# A helical minibinder against a Jannaschia response regulator

The target is a response regulator from an uncultured Jannaschia species, possibly just one domain of the full protein. Its site consists mainly of a helix with exposed hydrophobic side chains and the loops beside it.

Target sequence: MVSLRPLEGKRVLLAEDETLVALFLARFLGKQGAEVLTIASLEQGRKLDVDTFDHAVLDVCLDDGEVYPLARRLEQAGVPIVFHTGYGDTLRELRTFADAVILTKPAHGAAILAAIQSQAVDVLDVAEAGSS

Starting binder, 64 residues in two helices: SREEIIRQVIKQAFRVEHGEFYLEEMIEKAGDNEEKIEDVMLAAAILERYVRELMRLLRELARA

Backbone model:
């Protein structure tokens, strides 16, 4: 049975300065149950307590710079990252984020959801299931 | 500068392309849901603004 709200109880950071992309993704993820906080700039991200997020969906290029300093803070906090990024961005730096999923803009909402879900594996639940 | 205007035109064109993509997905998901149709109308208004800005930038480029 497909879950109606697979992101229920999850807080997702969305960093996206294209208003229409942000509108769609925030609405789409919200319908999946997520509490979505949207930022459009690195300056907005500097004020955040990144420890409070369960997942992040990040554009690489925001109007005030590249997202990498914010992405490193999220990585250090253990927050899984989905990069939803445009053409021409270098994959070299993106691949240094060991657990990140990289999707090229524009990605369907379902692809974004699948990327988030691939990162939500509960290691303790898997260990318990595998012991039987 | 002319080079900066060209860069802005290209960036704005991608915003229009990305916007059209998500507007289509929103339309497909809306059906007859009133709240979803309101979101489609909002997205369409944003896309219209993106196209108006693209035209403004193109006019600046033509004068450069």
């Amino acid at each position: 049975m497909v879950s109606l709200r697979p992101l229920e109880g999850k807080r997702v950071l969305l960093a996206e300065d294209e208003t229409l992309v942000a509108l769609f993704l925030a609405r789409f993820l919200g319908k999946q149950g997520a509490e979505v906080l949207t930022i459009a700039s690195l300056e907005q991200g500097r004020k955040l307590d990144v420890d409070t997020f369960d997942h992040a969906v990040l554009d690489v290029c925001l109007d005030d710079g590249e997202v990498y300093p914010l992405a490193r803070r999220l990585e250090q906090a253990g927050v899984p990252i989905v990069f939803h990024t445009g053409y021409g961005d270098t994959l070299r730096e993106l691949r240094t984020f060991a657990d990140a999923v990289i999707l090229t803009k524009p990605a369907h909402g379902a692809a974004i959801l699948a990327a988030i879900q691939s990162q939500a594996v509960d290691v303790l639940d898997v260990a318990e299931a595998g012991s039987s | 500068s002319r080079e900066e205007i060209i860069r802005q035109v290209i960036k704005q064109a991608f915003r229009v392309e990305h916007g059209e993509f998500y507007l289509e997905e929103m339309i497909e998901k809306a059906g007859d849901n009133e709240e979803k149709i309101e979101d489609v109308m909002l997205a369409a208004a944003i896309l219209e603004r993106y196209v108006r800005e693209l035209m403004r930038l193109l006019r600046e480029l033509a004068r450069a």

The structures and all effects on binding described here are computer predictions, not laboratory measurements.

On the target, the helix presents T19, L20, V21, L23, F24, R27, F28 and K31. Alongside lie H84 on a strand, the loop residues E18 and Y87, and the K105–H108 loop, which leads into G109. Each mutant is compared with the baseline, the best design up to that point. Swaps always refer to binder residues.

## The first helix and the target's loops

F21A/E25I/Y50D ranks far worse than the starting design. In the binder's first helix, F21 lies against the target's P106, A107 and H108, while E25 hydrogen-bonds to target H108 and the G109 backbone. In the second helix, Y50 hydrogen-bonds to the backbone of target T19 and L20. The mutant has no reliable pose, so new contacts cannot be read, and no single swap can be blamed.

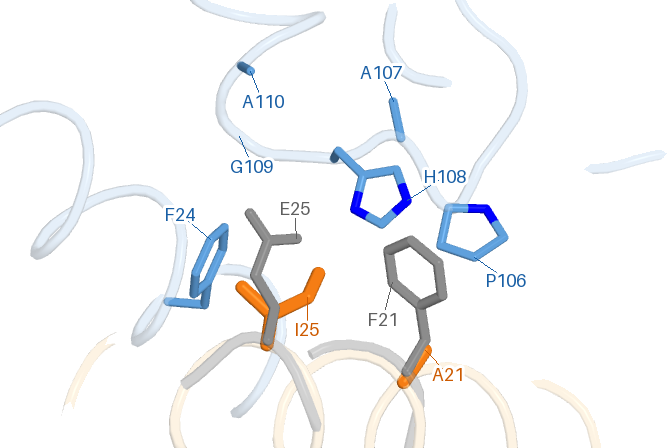
E25I and F21A laid onto the baseline pose near target F24 and P106–A110, with old side chains gray, new ones orange and target residues blue. These views use one predicted model apiece and draw its polar contacts as dashes; the text goes by what most predictions agree on, which may be fewer bonds.

With R15M/Y22F/E25R, the modelled interface deteriorates sharply, and again the binder cannot be placed with confidence. Binder R15 loses the charge that pairs with target D63, and position 25 reverses its charge. Binder Y22 nestles among target V21, F24, H84, P106 and A107, hydrogen-bonding to H84 and the A107 backbone. Phenylalanine keeps the ring but lacks the hydroxyl. Any of these changes could contribute.

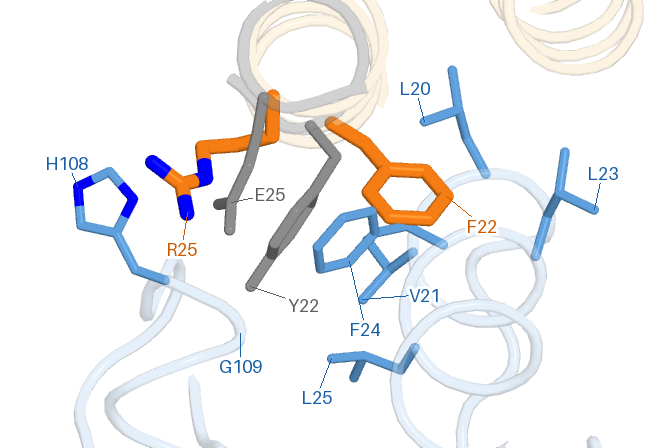
Y22F and E25R laid onto the baseline pose beside target L20–L25, H108 and G109.

Q8K ranks about the same as the baseline and is not kept. Neither glutamine nor lysine at this early position in the first helix touches the target consistently. The salt bridge from binder R15 to target D63 disappears, which suggests it contributes little.

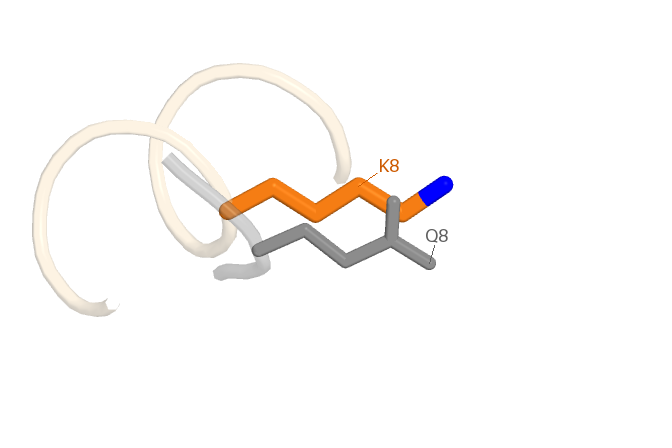
Q8K, with no target residue close enough to be drawn.

Y22F/E25Y/D39R is expected to hurt binding badly. Besides removing the hydroxyl at binder position 22, it replaces E25 with a bulky ring. It also puts arginine where D39, on the second helix, forms a salt bridge with target R27. Charge repulsion is plausible there, but no dependable pose emerges to show it.

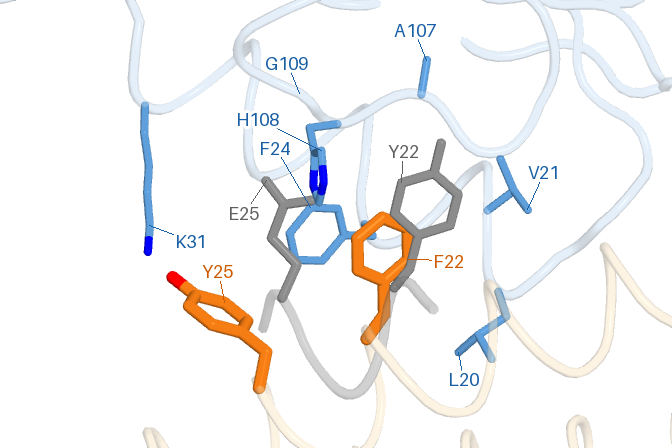
Y22F and E25Y with target L20, V21, F24, K31 and A107–G109.

F14M/Y22N/E25A also ranks far worse, leaving the binder's placement uncertain. Binder F14 normally rests on target Y87. The mutant gives up that ring, the ring of Y22 and the hydrogen-bonding side chain of E25 all at once, so their costs cannot be separated.

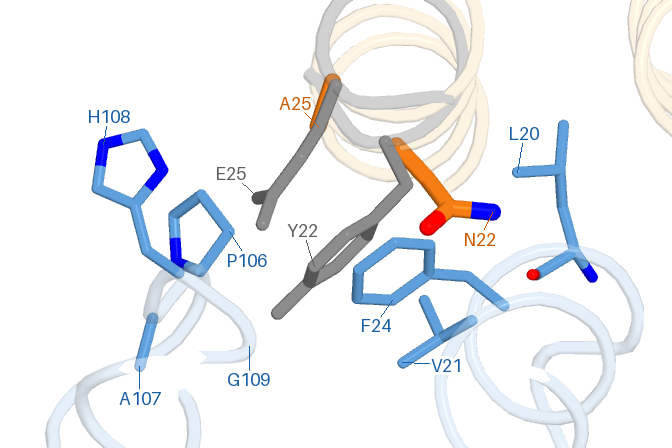
Y22N and E25A laid onto the baseline pose near target L20, V21, F24 and P106–G109.

## Around the target's R27, F28 and K31

K36D ranks better and becomes the baseline. Binder K36, early in the second helix, holds a positive charge close to target K31. Aspartate turns that pairing into a salt bridge, the likely source of the gain. Binder M26 also picks up target L23. Meanwhile, binder R15 lets go of target D63 and loosens from E18, and binder I46 slips off target T19, without outweighing the benefit.

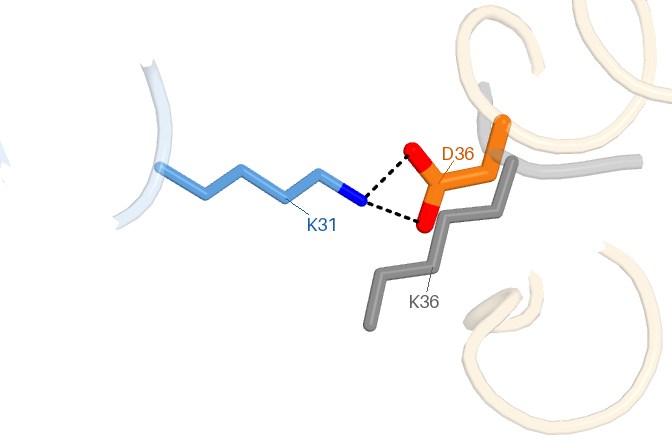
K36D beside target K31.

The modelled interface deteriorates greatly with R15Y/Y22K/K29W, which yields no trustworthy pose. In the baseline, binder R15 only grazes target E18, and binder K29 leans on target F28. Both become large aromatics, while a flexible, charged lysine replaces Y22 in largely hydrophobic surroundings. That last swap is a natural suspect, though this mutant does not isolate it.

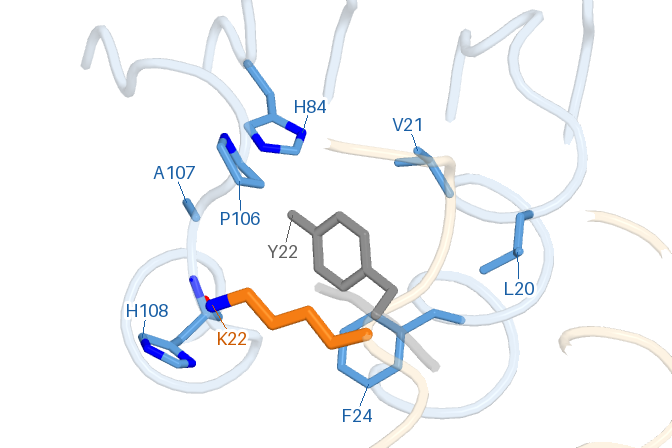
Y22K laid onto the baseline pose among target L20, V21, F24, H84 and P106–H108.

F21W/D36W/D39F ranks far worse. It enlarges the ring against the target's P106–H108 loop and removes the aspartates that pair with target K31 and R27. Aromatic rings cannot replace those salt bridges, but with the pose unresolved, the share due to each swap is unknown.

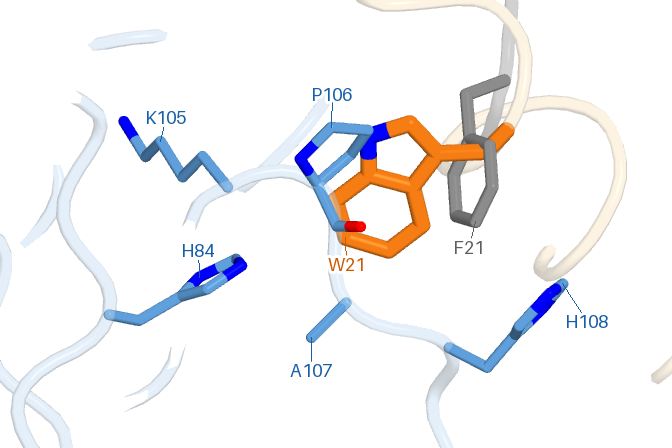
F21W laid onto the baseline pose beside target H84 and K105–H108.

R15I/K29L/R63A is expected to help, and all three swaps are carried forward. Binder I15 settles against target E18, which the arginine hardly reached. Where K29 touched target F28, leucine meets both F24 and F28, a sensible match of an aliphatic side chain to exposed rings. Binder position 63, at the end of the second helix, has no lasting contact before or after. Better packing may explain the gain, but it belongs to the set.

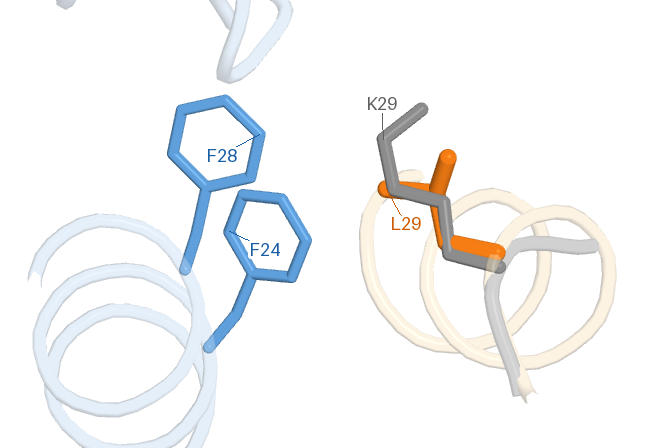
K29L against target F24 and F28.

## The surface between the target's F24 and H108

Y22T ranks far worse, and this swap alone is enough to leave the binder without a credible pose. Threonine has a hydroxyl, but is probably too short to reach target H84 and A107 as tyrosine does. Nor can it fill the ring's space between the target's helix and loop.

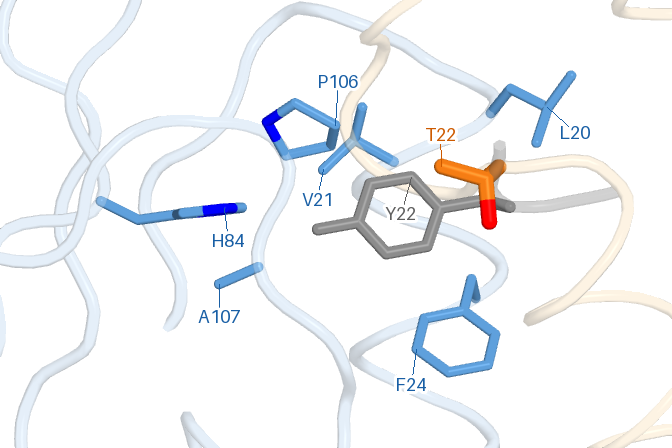
Y22T laid onto the baseline pose among target L20, V21, F24, H84, P106 and A107.

M26L is expected to hurt. Methionine and leucine at this first-helix position both contact target L23 and F24, so the direct contacts do not explain the result. Binder L29 trades target F24 for R27 and K31, and binder I15 leaves target E18. The branched leucine may nudge the helix out of its preferred seat.

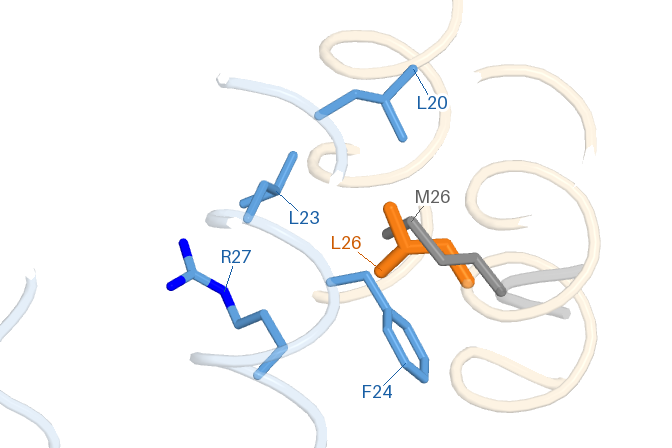
M26L beside target L20, L23, F24 and R27.

With F21P, the modelled interface deteriorates severely. Phenylalanine covers target P106, A107 and H108, whereas proline reaches only P106 and may also distort the helix. Binder H18 loses its hydrogen bond to target E18 and its contact with K105, and binder I15 comes away from E18. A new contact between binder L47 and target L20 does not compensate.

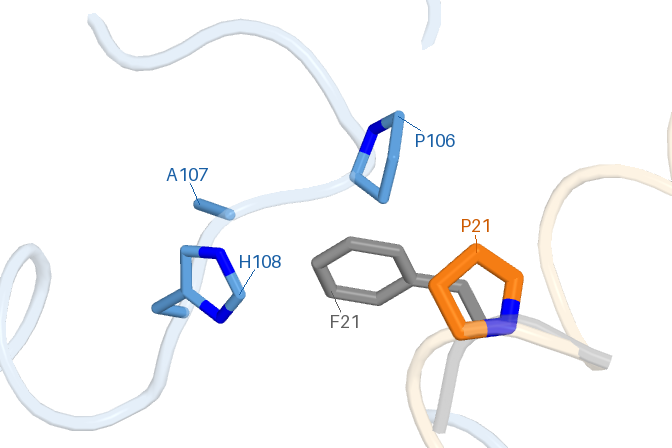
F21P beside target P106, A107 and H108.

F21W, now on its own, ranks far worse. Tryptophan still touches target P106, A107 and H108, but its neighbours suffer. Binder Y22 no longer packs against target A107, and both the I15 contact and the H18 hydrogen bond with target E18 vanish. Binder L29 gains target R27 and K31. The larger ring seems to shift the helix, so the same contact partners need not mean the same fit.

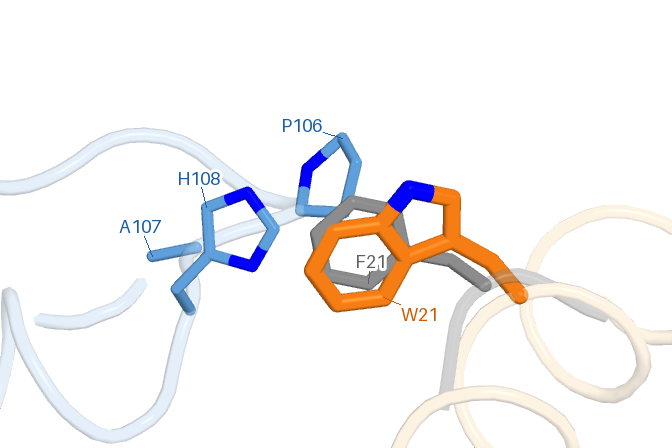
F21W against target P106, A107 and H108.

A large loss in predicted binding follows F21D. Aspartate retains only target P106, putting a charge on a surface that a nonpolar ring had covered. Taken with proline and tryptophan, this suggests that the loop favors a flat hydrophobic group of about phenylalanine's size.

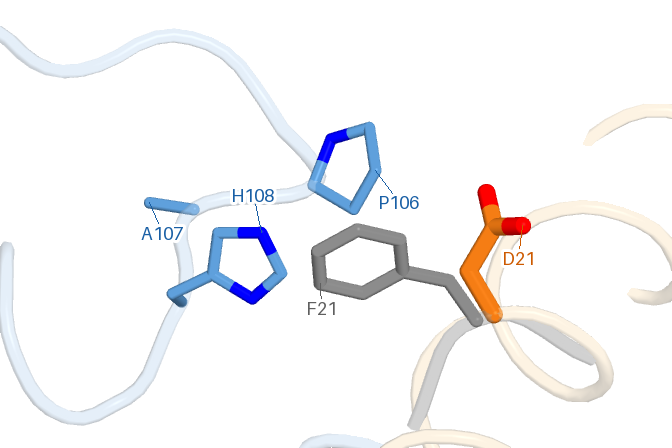
F21D next to target P106, A107 and H108.

Y22I ranks far worse too. Isoleucine contacts L20, V21 and F24 on the target's helix, but loses H84, P106 and A107, hydrogen bonds included. Binder D39 also stops packing against target R27. Hydrophobicity alone appears insufficient, since tyrosine spans the gap from helix to loop and offers a polar tip.

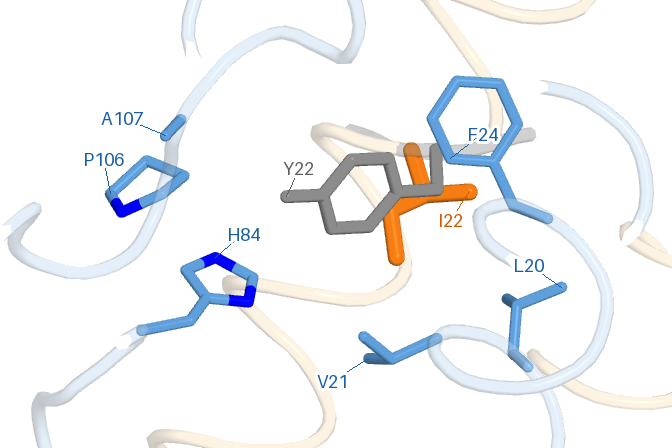
Y22I among target L20, V21, F24, H84, P106 and A107.

E25N is expected to hurt, though less drastically. Asparagine keeps the contact with target F24 and the hydrogen bond to H108, but loses the packing against H108 and the bond to the G109 backbone. Target G109 starts a helix, where free backbone amides suit a carboxylate, so glutamate's length and charge probably both matter. Binder I15 and H18 also loosen from target E18, and Y22 from target A107, while binder L29 gains target R27 and K31.

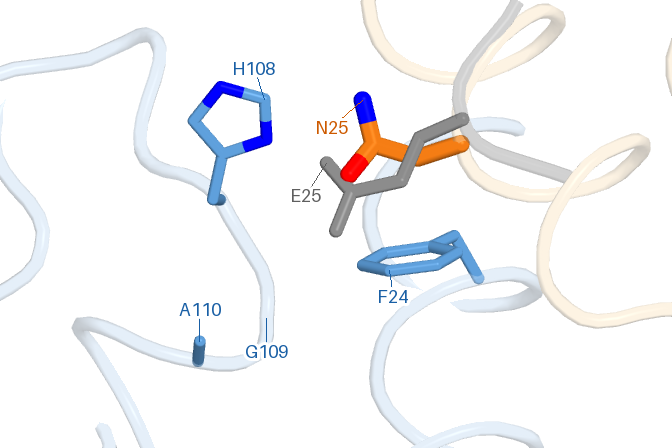
E25N near target F24 and H108–A110.

## The second helix and the target's T19 and L20

Y50D by itself ranks better and joins the baseline. Tyrosine packs against target L20 and hydrogen-bonds to the T19 and L20 backbone, whereas aspartate makes no persistent target contact. Instead, binder R49 gains a hydrogen bond to target T19. Removing the ring may let this end of the helix settle more comfortably, though the contacts explain the gain only partly. The swap also appeared in the poorly ranked F21A/E25I/Y50D, on an earlier baseline, which shows how a combination can hide a useful change.

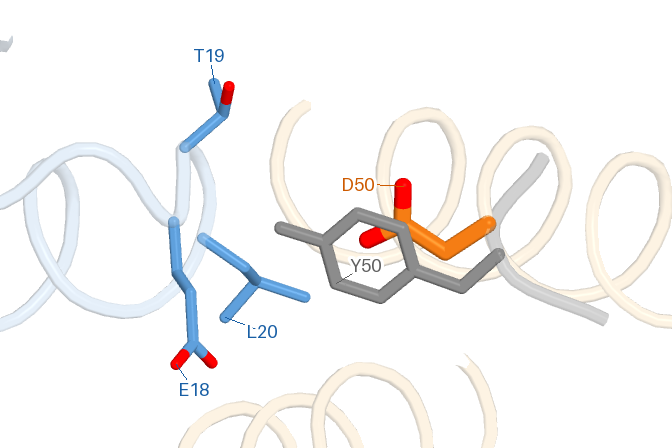
Y50D near target E18, T19 and L20.

The modelled interface deteriorates with I15E/I46F/R49K, so the baseline stands. Binder E15 still touches target E18 but brings like charges together, and K49 loses the arginine's hydrogen bond to target T19. Binder F46 adds target L23 to the T19 and L20 contacts of isoleucine, and binder L29 gains target R27 and K31. Repulsion and the missing bond are plausible causes, while the effect of I46F alone remains unknown.

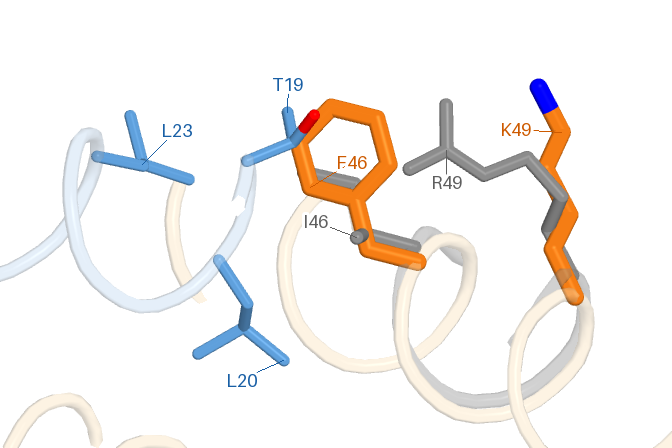
I46F and R49K beside target T19, L20 and L23.

## The assembled interface

The best design carries R15I/K29L/K36D/Y50D/R63A. It ranks far better than the start, with a confidently predicted interface.

Final sequence: SREEIIRQVIKQAFIVEHGEFYLEEMIELAGDNEEDIEDVMLAAAILERDVRELMRLLRELAAA

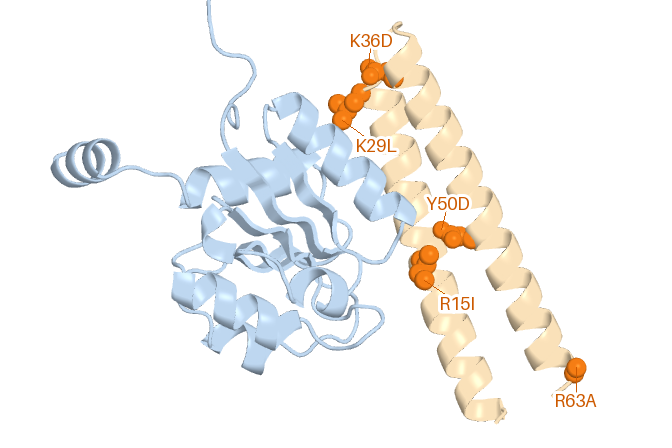
The whole final complex, with the target pale blue, the binder pale orange and side chains that differ from the start as orange spheres.

The predictions favor a first helix anchored by F21 and Y22: phenylalanine against the target's P106–H108 loop, and tyrosine reaching from target V21 and F24 to hydrogen-bond with H84 and A107. Every single swap tried at either position ranks far worse. Binder E25, bonding to target H108 and G109, is preferred over asparagine, and binder M26, on target L23 and F24, over leucine.

Around this core, the favored design places hydrophobic I15 on target E18 and L29 on target F24 and F28, although these were introduced together. Binder F14 meets target Y87, H18 bonds to target E18, and L42, A43 and I46 cover target T19, L20 and L23. None of these last five was varied alone.

At the edges, the predictions favor an acid at binder position 36 facing target K31, and the design retains D39 opposite target R27. They also prefer aspartate to tyrosine at position 50, with binder R49 reaching target T19. They argue against resizing the aromatic anchors, shortening E25, or placing like charges opposite target K31 and, less certainly, E18.